Reshaping a minibinder against a putative restriction endonuclease domain

The surface this binder covered ran from a helix and loop at the start of the target chain, across neighboring beta strands, to a helix much later in the sequence. It offered hydrophobic side chains, charged groups and exposed backbone. The target was a putative restriction endonuclease domain-containing protein from Synechococcaceae, and the binder was a 63-residue miniprotein.

Target sequence: MTLAARLDPYIRRYTFEEFHRLIESGQIEEPNQLELIDGLLVQKMTKGERHAAYCSRLYRLLVGLVQEQAIVRTQDPVQLPPNHEPEPDFAIVRFQQDEYRSRHPQPEDIYLIIEVADSSLTYDREVKLGLYAKAGIPNYWILNLQENCLETYSLPTGSGVYQKREAYTPEEKVGIPGIRAGELSLDQVFSIG

Starting binder: MTREEKVKRIREMLKELKKSDEYGVVDQYKPIDPEMDFDDWSDEEVEELLEIVKIVYYQNKMR

The two are predicted to dock like this:
């Protein structure tokens, strides 16, 4: 890619190596608060009580349904070439004996990414969706706390769109991609209110 | 989106960003003049700028 020179006066972008070196150097006061998005160091949002409650509930349900078939990761990095390292609320990833101790999950390892969206809904739809689709993430879910529904996206394209979108109400059930007999009852999620 | 639509969207986002003193990115973004001339930019350069400005814009809106 030979395009970076035109943007250089306005944008400083980091590679994975530069990002990790910067984080490890101790020069950043709160490195845990950063994600790498298209080479930009983006500060993570402060989580509110509602977001945290839904994350806690969803985690318990997912672990119960997924069991030994895959690994449920929460708030941990995934590495998406060329230069994205987000920390999604959940990633359901292929089983690895070392629990990804040697490297973060990459697109070929990921069955599903889930973002729990309250104040971040527009960002999750306008920025994260395109990022995940371009990376080839086969399934992306937005648990939409503003409208009380689950948005599911599948069939990604390299242009940054998903060809299939569905919306599920709290009265419905949805299968967890890649998981046998893993059906999530959305009323168990949204019963928090 | 056509090139013209992308440029229009870029200008809209840049105008809104200009109203802000802070951005949701760590010291990596220098404000771009919304009235900047893009005529000699390639389509790929315009597309890349659109994607970068979207990140800054939507991050700023969440603040």
């Amino acid at each position: 890619m030979t395009l970076a020179a035109r943007l250089d006066p306005y944008i400083r972008r980091y590679t994975f190596e530069e990002f990790h070196r910067l984080i490890e150097s101790g020069q950043i006061e709160e490195p845990n608060q950063l994600e790498l998005i298209d080479g930009l160091l983006v500060q993570k949002m402060t989580k509110g009580e509602r977001h945290a409650a839904y994350c806690s509930r969803l985690y318990r349900l997912l672990v119960g349904l997924v069991q030994e078939q895959a690994i449920v990761r929460t708030q941990d990095p995934v590495q998406l070439p060329p230069n994205h390292e987000p920390e999604p609320d959940f990633a359901i990833v292929r089983f690895q004996q070392d629990e990804y101790r040697s490297r973060h999950p990459q697109p070929e390892d990921i069955y599903l990414i889930i973002e729990v969206a309250d104040s971040s809904l527009t960002y999750d739809r306008e920025v994260k969706l395109g990022l995940y689709a371009k990376a080839g993430i086969p399934n992306y879910w937005i648990l939409n706390l503003q409208e009380n529904c689950l948005e599911t996206y599948s069939l990604p394209t390299g242009s940054g769109v998903y060809q299939k979108r569905e919306a599920y109400t709290p009265e419905e059930k949805v299968g967890i991609p890649g998981i046998r007999a893993g059906e999530l009852s959305l009323d168990q999620v949204f019963s928090i209110g | 989106m056509t090139r013209e639509e992308k440029v229009k969207r870029i200008r809209e986002m840049l105008k809104e960003l200009k109203k802000s003193d802070e951005y949701g990115v760590v010291d990596q973004y220098k404000p771009i003049d919304p009235e900047m001339d893009f005529d000699d930019w390639s389509d790929e350069e315009v597309e890349e700028l659109l994607e970068i400005v979207k990140i800054v814009y939507y991050q700023n809106k969440m603040r």

All structures and binding effects here were computed, and it would take experiments to confirm them. Each mutant was made from the best design so far and compared with it, and every replacement was in the binder.

The first mutant was Q59->H, in the binder's second helix. The glutamine lay against target V42 and hydrogen-bonded to the backbone of target Q43. The replacement was predicted to be helpful and was carried forward. Histidine preserved both interactions and also reached target Y123, so its ring probably added packing surface while still supplying a polar nitrogen.

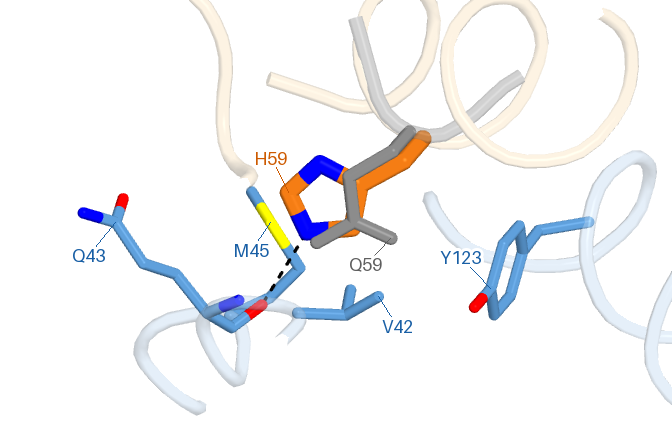
Q59->H beside target V42, Q43, M45 and Y123, with the old side chain gray, the new one orange and target residues blue. These views use one predicted model apiece and draw its polar contacts as dashes; a bond that most other predictions lack is treated as absent in the text.

Next came Q28->W + M62->L. In the binder's long loop, Q28 hydrogen-bonded to the backbones of target R12, G39 and L41 and touched Y14 and L40. M62, in the second helix, met target M45, S120 and Y123. Predicted binding was much weaker. Tryptophan kept only the L41 hydrogen bond, while leucine traded Y123 for S119. A bulky ring probably could not reproduce glutamine's bonding network, although either replacement could have contributed.

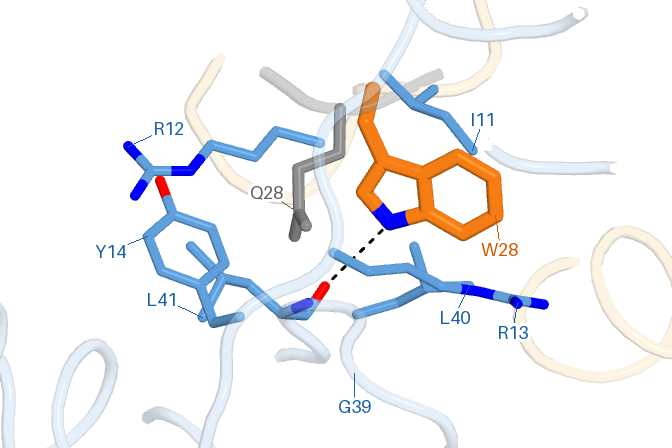
Q28->W among target I11, R12, Y14, G39, L40 and L41.

E48->N changed a second-helix glutamate that touched target L3 and L7 and formed a salt bridge with R13. Predicted binding hardly moved, and E48 stayed. The shorter, neutral asparagine only grazed those residues, suggesting that the salt bridge contributed little overall, as is common when water competes for the charges.

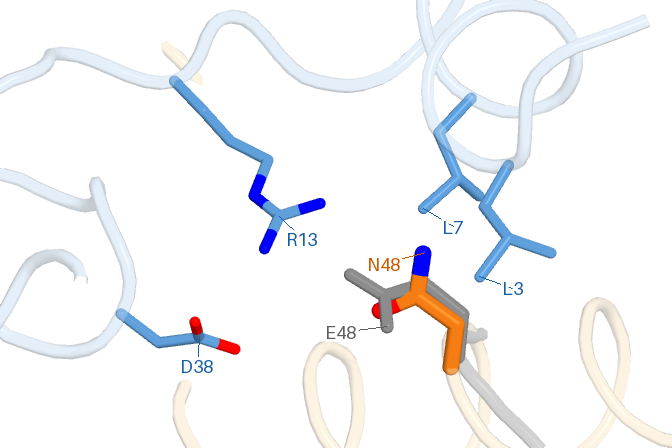
E48->N near target L3, L7, R13 and D38.

D40->Q altered a loop aspartate that held target R6 through a salt bridge and a hydrogen bond from its own backbone. This was predicted to be harmless but brought no gain, so it was not kept. Glutamine lost the salt bridge and retained the backbone bond, so this charge also seemed dispensable.

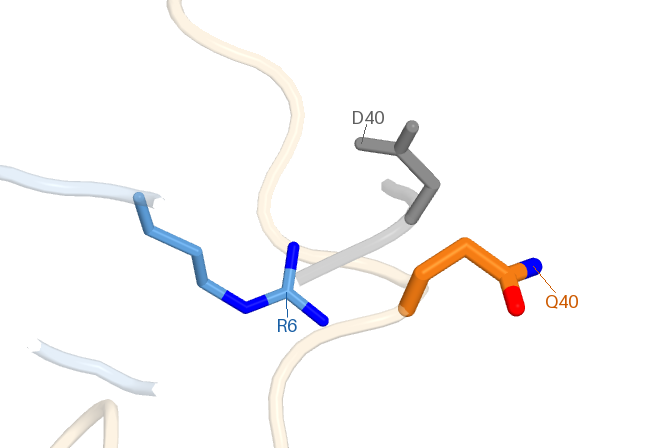
D40->Q beside target R6.

W41->N + M62->S replaced a loop tryptophan resting on target R6 and L7, along with the methionine touching target M45, S120 and Y123. The pair gave a predicted gain and became the best design so far. Asparagine touched target L3 and hydrogen-bonded to R6 and the backbone of M1, while serine touched only M45. Binder D40 lost its bonds to R6. A smaller residue at 41 may have fitted the target's first helix better, but the two effects were not separated.

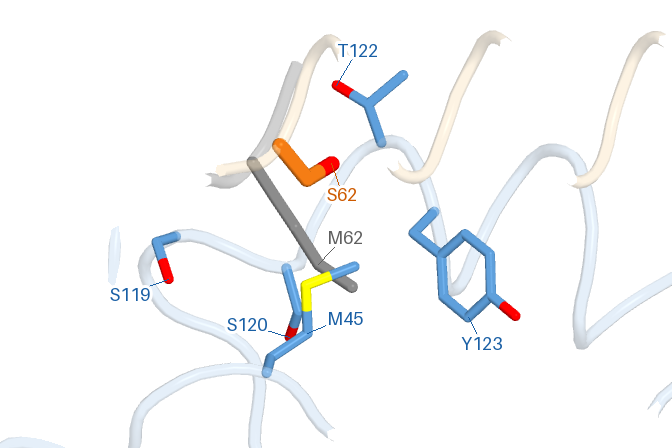
M62->S with target M45, S119, S120, T122 and Y123.

In L49->V + Y58->W, both sites lay in the second helix, where L49 touched target L3 and L7 and Y58 lay against target T122, Y123, E126 and V127. This mutant was a poorer predicted binder and was dropped. Valine no longer reached L7, whereas tryptophan kept all of tyrosine's partners. Lost hydrophobic packing or an awkward fit of the larger ring could explain the result.

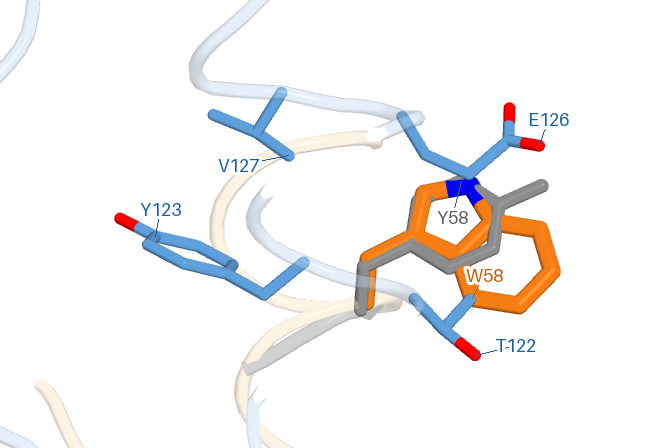
Y58->W against target T122, Y123, E126 and V127.

V26->Y + Q28->M changed the loop. V26 touched target L34 and L41 and paired with the L41 backbone, while Q28 bonded to target R12, G39 and L41. The combination was predicted to be harmful. Tyrosine kept the backbone pairing and reached target L22 and I28, but methionine touched only I11, and binder K30 lost its backbone bond to target Y10. The missing glutamine amide was the likelier cause, since methionine has no comparable hydrogen-bonding group.

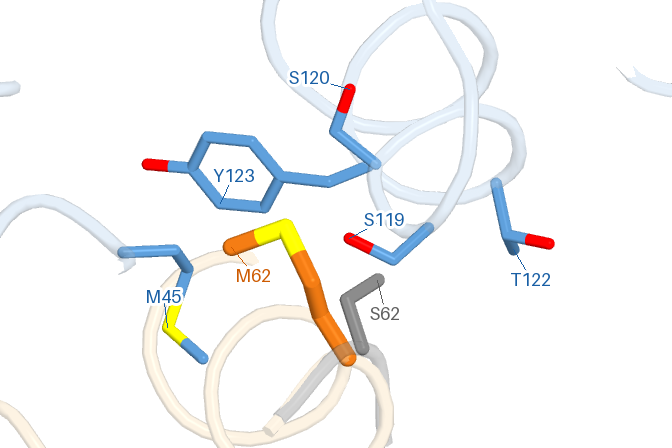
Position 62 of the binder, shown for S62->M with target M45, S120 and Y123.

That order of changes had one mutant between the last two: M36->I + S62->M, made from the same best design. Loop residue M36 touched target R6 and L7, and S62 touched target M45. Predicted binding was about the same, and neither replacement was kept. Isoleucine only brushed its neighbors, while methionine regained target S120 and Y123. Either both sites mattered little or their effects cancelled.

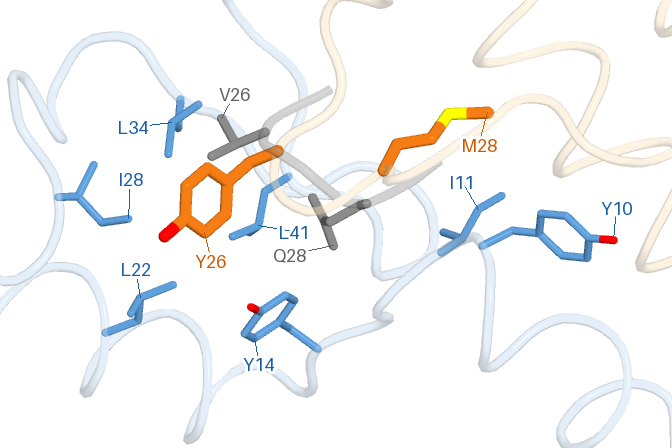
V26->Y + Q28->M with target Y10, I11, L22, I28, L34 and L41.

E45->W + Y58->R replaced a second-helix glutamate that touched target L3 and bonded to its backbone, plus the tyrosine on the target's later helix. A large predicted loss followed. Tryptophan moved onto target L7, and arginine formed a salt bridge with E126 but gave up T122 and Y123. The binder loop also lost packing on target Y10 and I11. The new charge pair apparently could not offset these losses.

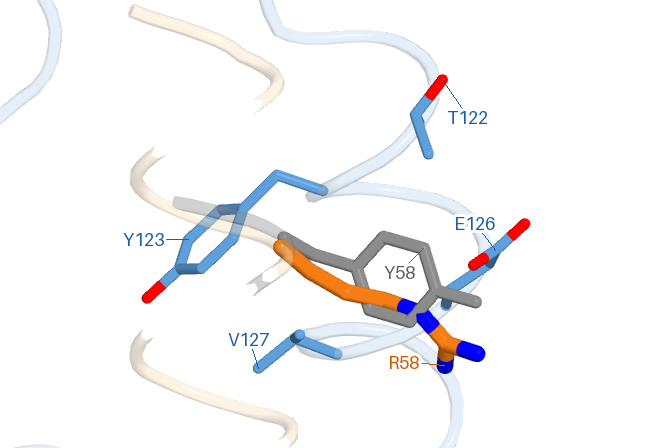
Y58->R beside target T122, Y123, E126 and V127.

V26->Y + H59->L involved the valine on target L34 and L41 and the histidine that now touched target V42, M45 and Y123 while bonding to the Q43 backbone. Predicted binding fell sharply. Leucine preserved the packing but could not make the hydrogen bond, and tyrosine this time only skimmed target L41 and Q43. Losing the polar contact at 59 was a plausible cause, though a poorly accommodated tyrosine may have added to it.

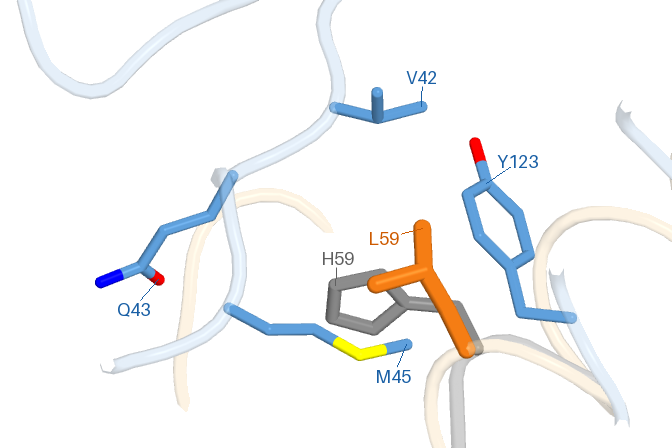
H59->L with target V42, Q43, M45 and Y123.

I32->A shortened a loop side chain that sat against target Y10 and I11. This alone made a far poorer predicted binder. Alanine lost both partners and scarcely reached target L7, and binder Q28 lost its backbone pairing with target R12. Isoleucine's hydrophobic bulk probably both covered this patch and held the neighboring loop in place.

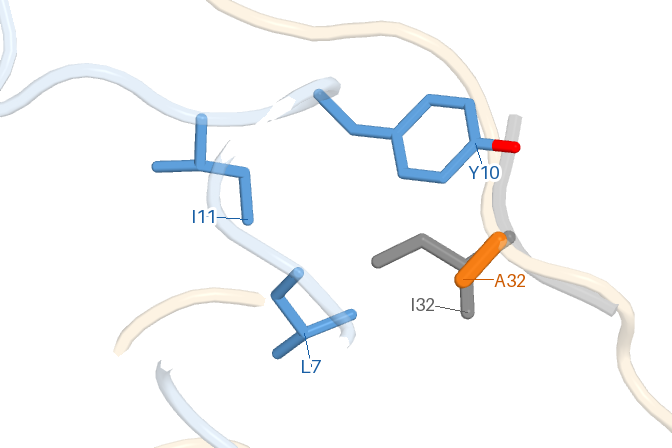
I32->A near target L7, Y10 and I11.

Y58->E + S62->A changed the tyrosine on target T122, Y123, E126 and V127 and the serine on target M45. Predicted binding was weaker. Alanine still touched M45, while glutamate lost T122 and sat beside E126. Removing the aromatic surface and bringing like charges together were likely costs, despite a new salt bridge from binder E51 to target K134.

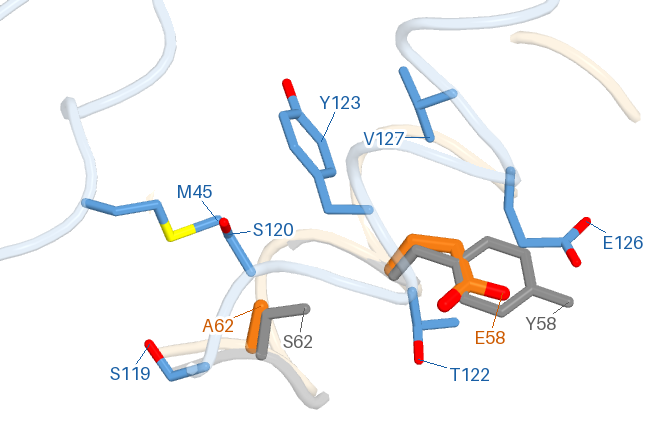
Y58->E + S62->A with target M45, T122, Y123, E126 and V127.

K30->G + Y58->N paired another replacement of that tyrosine with one at a loop lysine, which lay against target Y10 and paired with its backbone. The predicted loss was large. No reliable bound arrangement emerged, so contacts could not explain it. Glycine may have loosened the loop, and asparagine offered less packing surface than tyrosine.

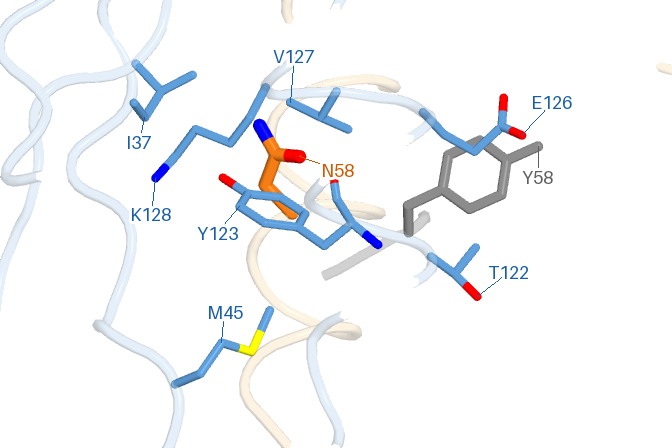
Y58->N, overlaid on the earlier design's pose, with target T122, Y123, E126 and V127.

Y29->I + I55->H altered a loop tyrosine touching target I11 and a second-helix isoleucine against target I37, D38 and L40. The pair was predicted to be very harmful, and again the binder could not be placed with confidence. A polar ring may have suited that largely hydrophobic strand surface poorly, but the loop replacement could also have been responsible.

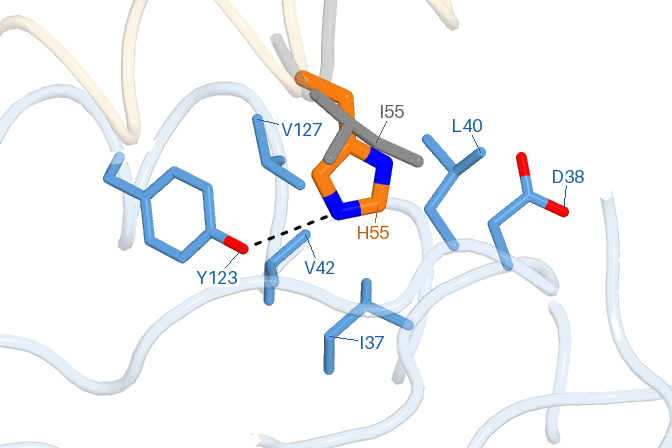
I55->H among target I37, D38, L40, V42, Y123 and V127.

V26->G + N41->F replaced the valine on target L34 and L41 and the asparagine contacting target M1, L3 and R6. Predicted binding was stronger, and both were kept. Glycine made no lasting contact, while phenylalanine lay against L3 and R6. Binder D40 regained its backbone bond to R6, and binder E45 packed against that arginine too. A medium-sized aromatic ring may have organized this corner well, although glycine might also have relaxed the loop.

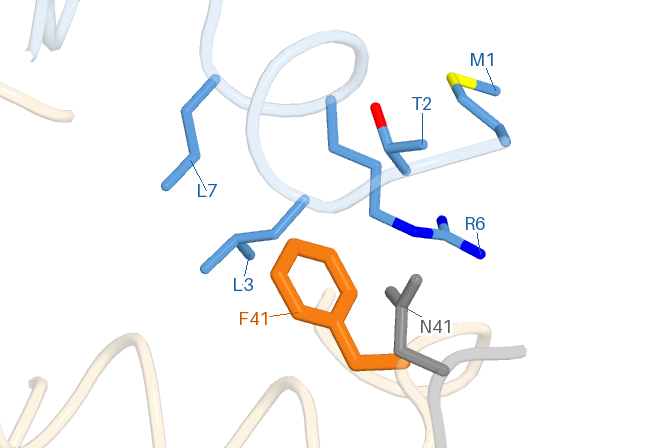
N41->F beside target M1, T2, L3, R6 and L7.

That mutant was the best design overall. It carried V26->G + W41->F + Q59->H + M62->S relative to the start and was a far better predicted binder, with a confidently modelled interface.

Final binder: MTREEKVKRIREMLKELKKSDEYGVGDQYKPIDPEMDFDDFSDEEVEELLEIVKIVYYHNKSR

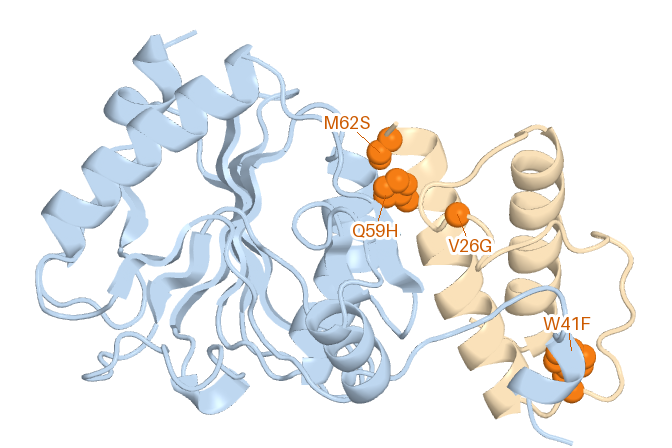
The final complex, with the target pale blue, the binder pale orange and side chains that differ from the start as orange spheres.

Against this target, the predictions favored a binder loop combining hydrogen bonds with hydrophobic packing: glutamine at 28 for the backbones of target R12, G39 and L41, and isoleucine at 32 for target Y10 and I11. In the second helix, they favored tyrosine at 58 against the target's later helix and histidine at 59, which could both pack and bond to target Q43. Phenylalanine at 41 and isoleucine at 55 also appeared suitable. Of these positions, only 32 and 59 were tested alone.

The salt bridges from binder 40 and 48 seemed optional, and small residues were tolerated at 26 and 62. The predictions argued against shrinking I32, exchanging Q28 or H59 for hydrophobic side chains, or replacing Y58 with a larger, charged or small polar residue.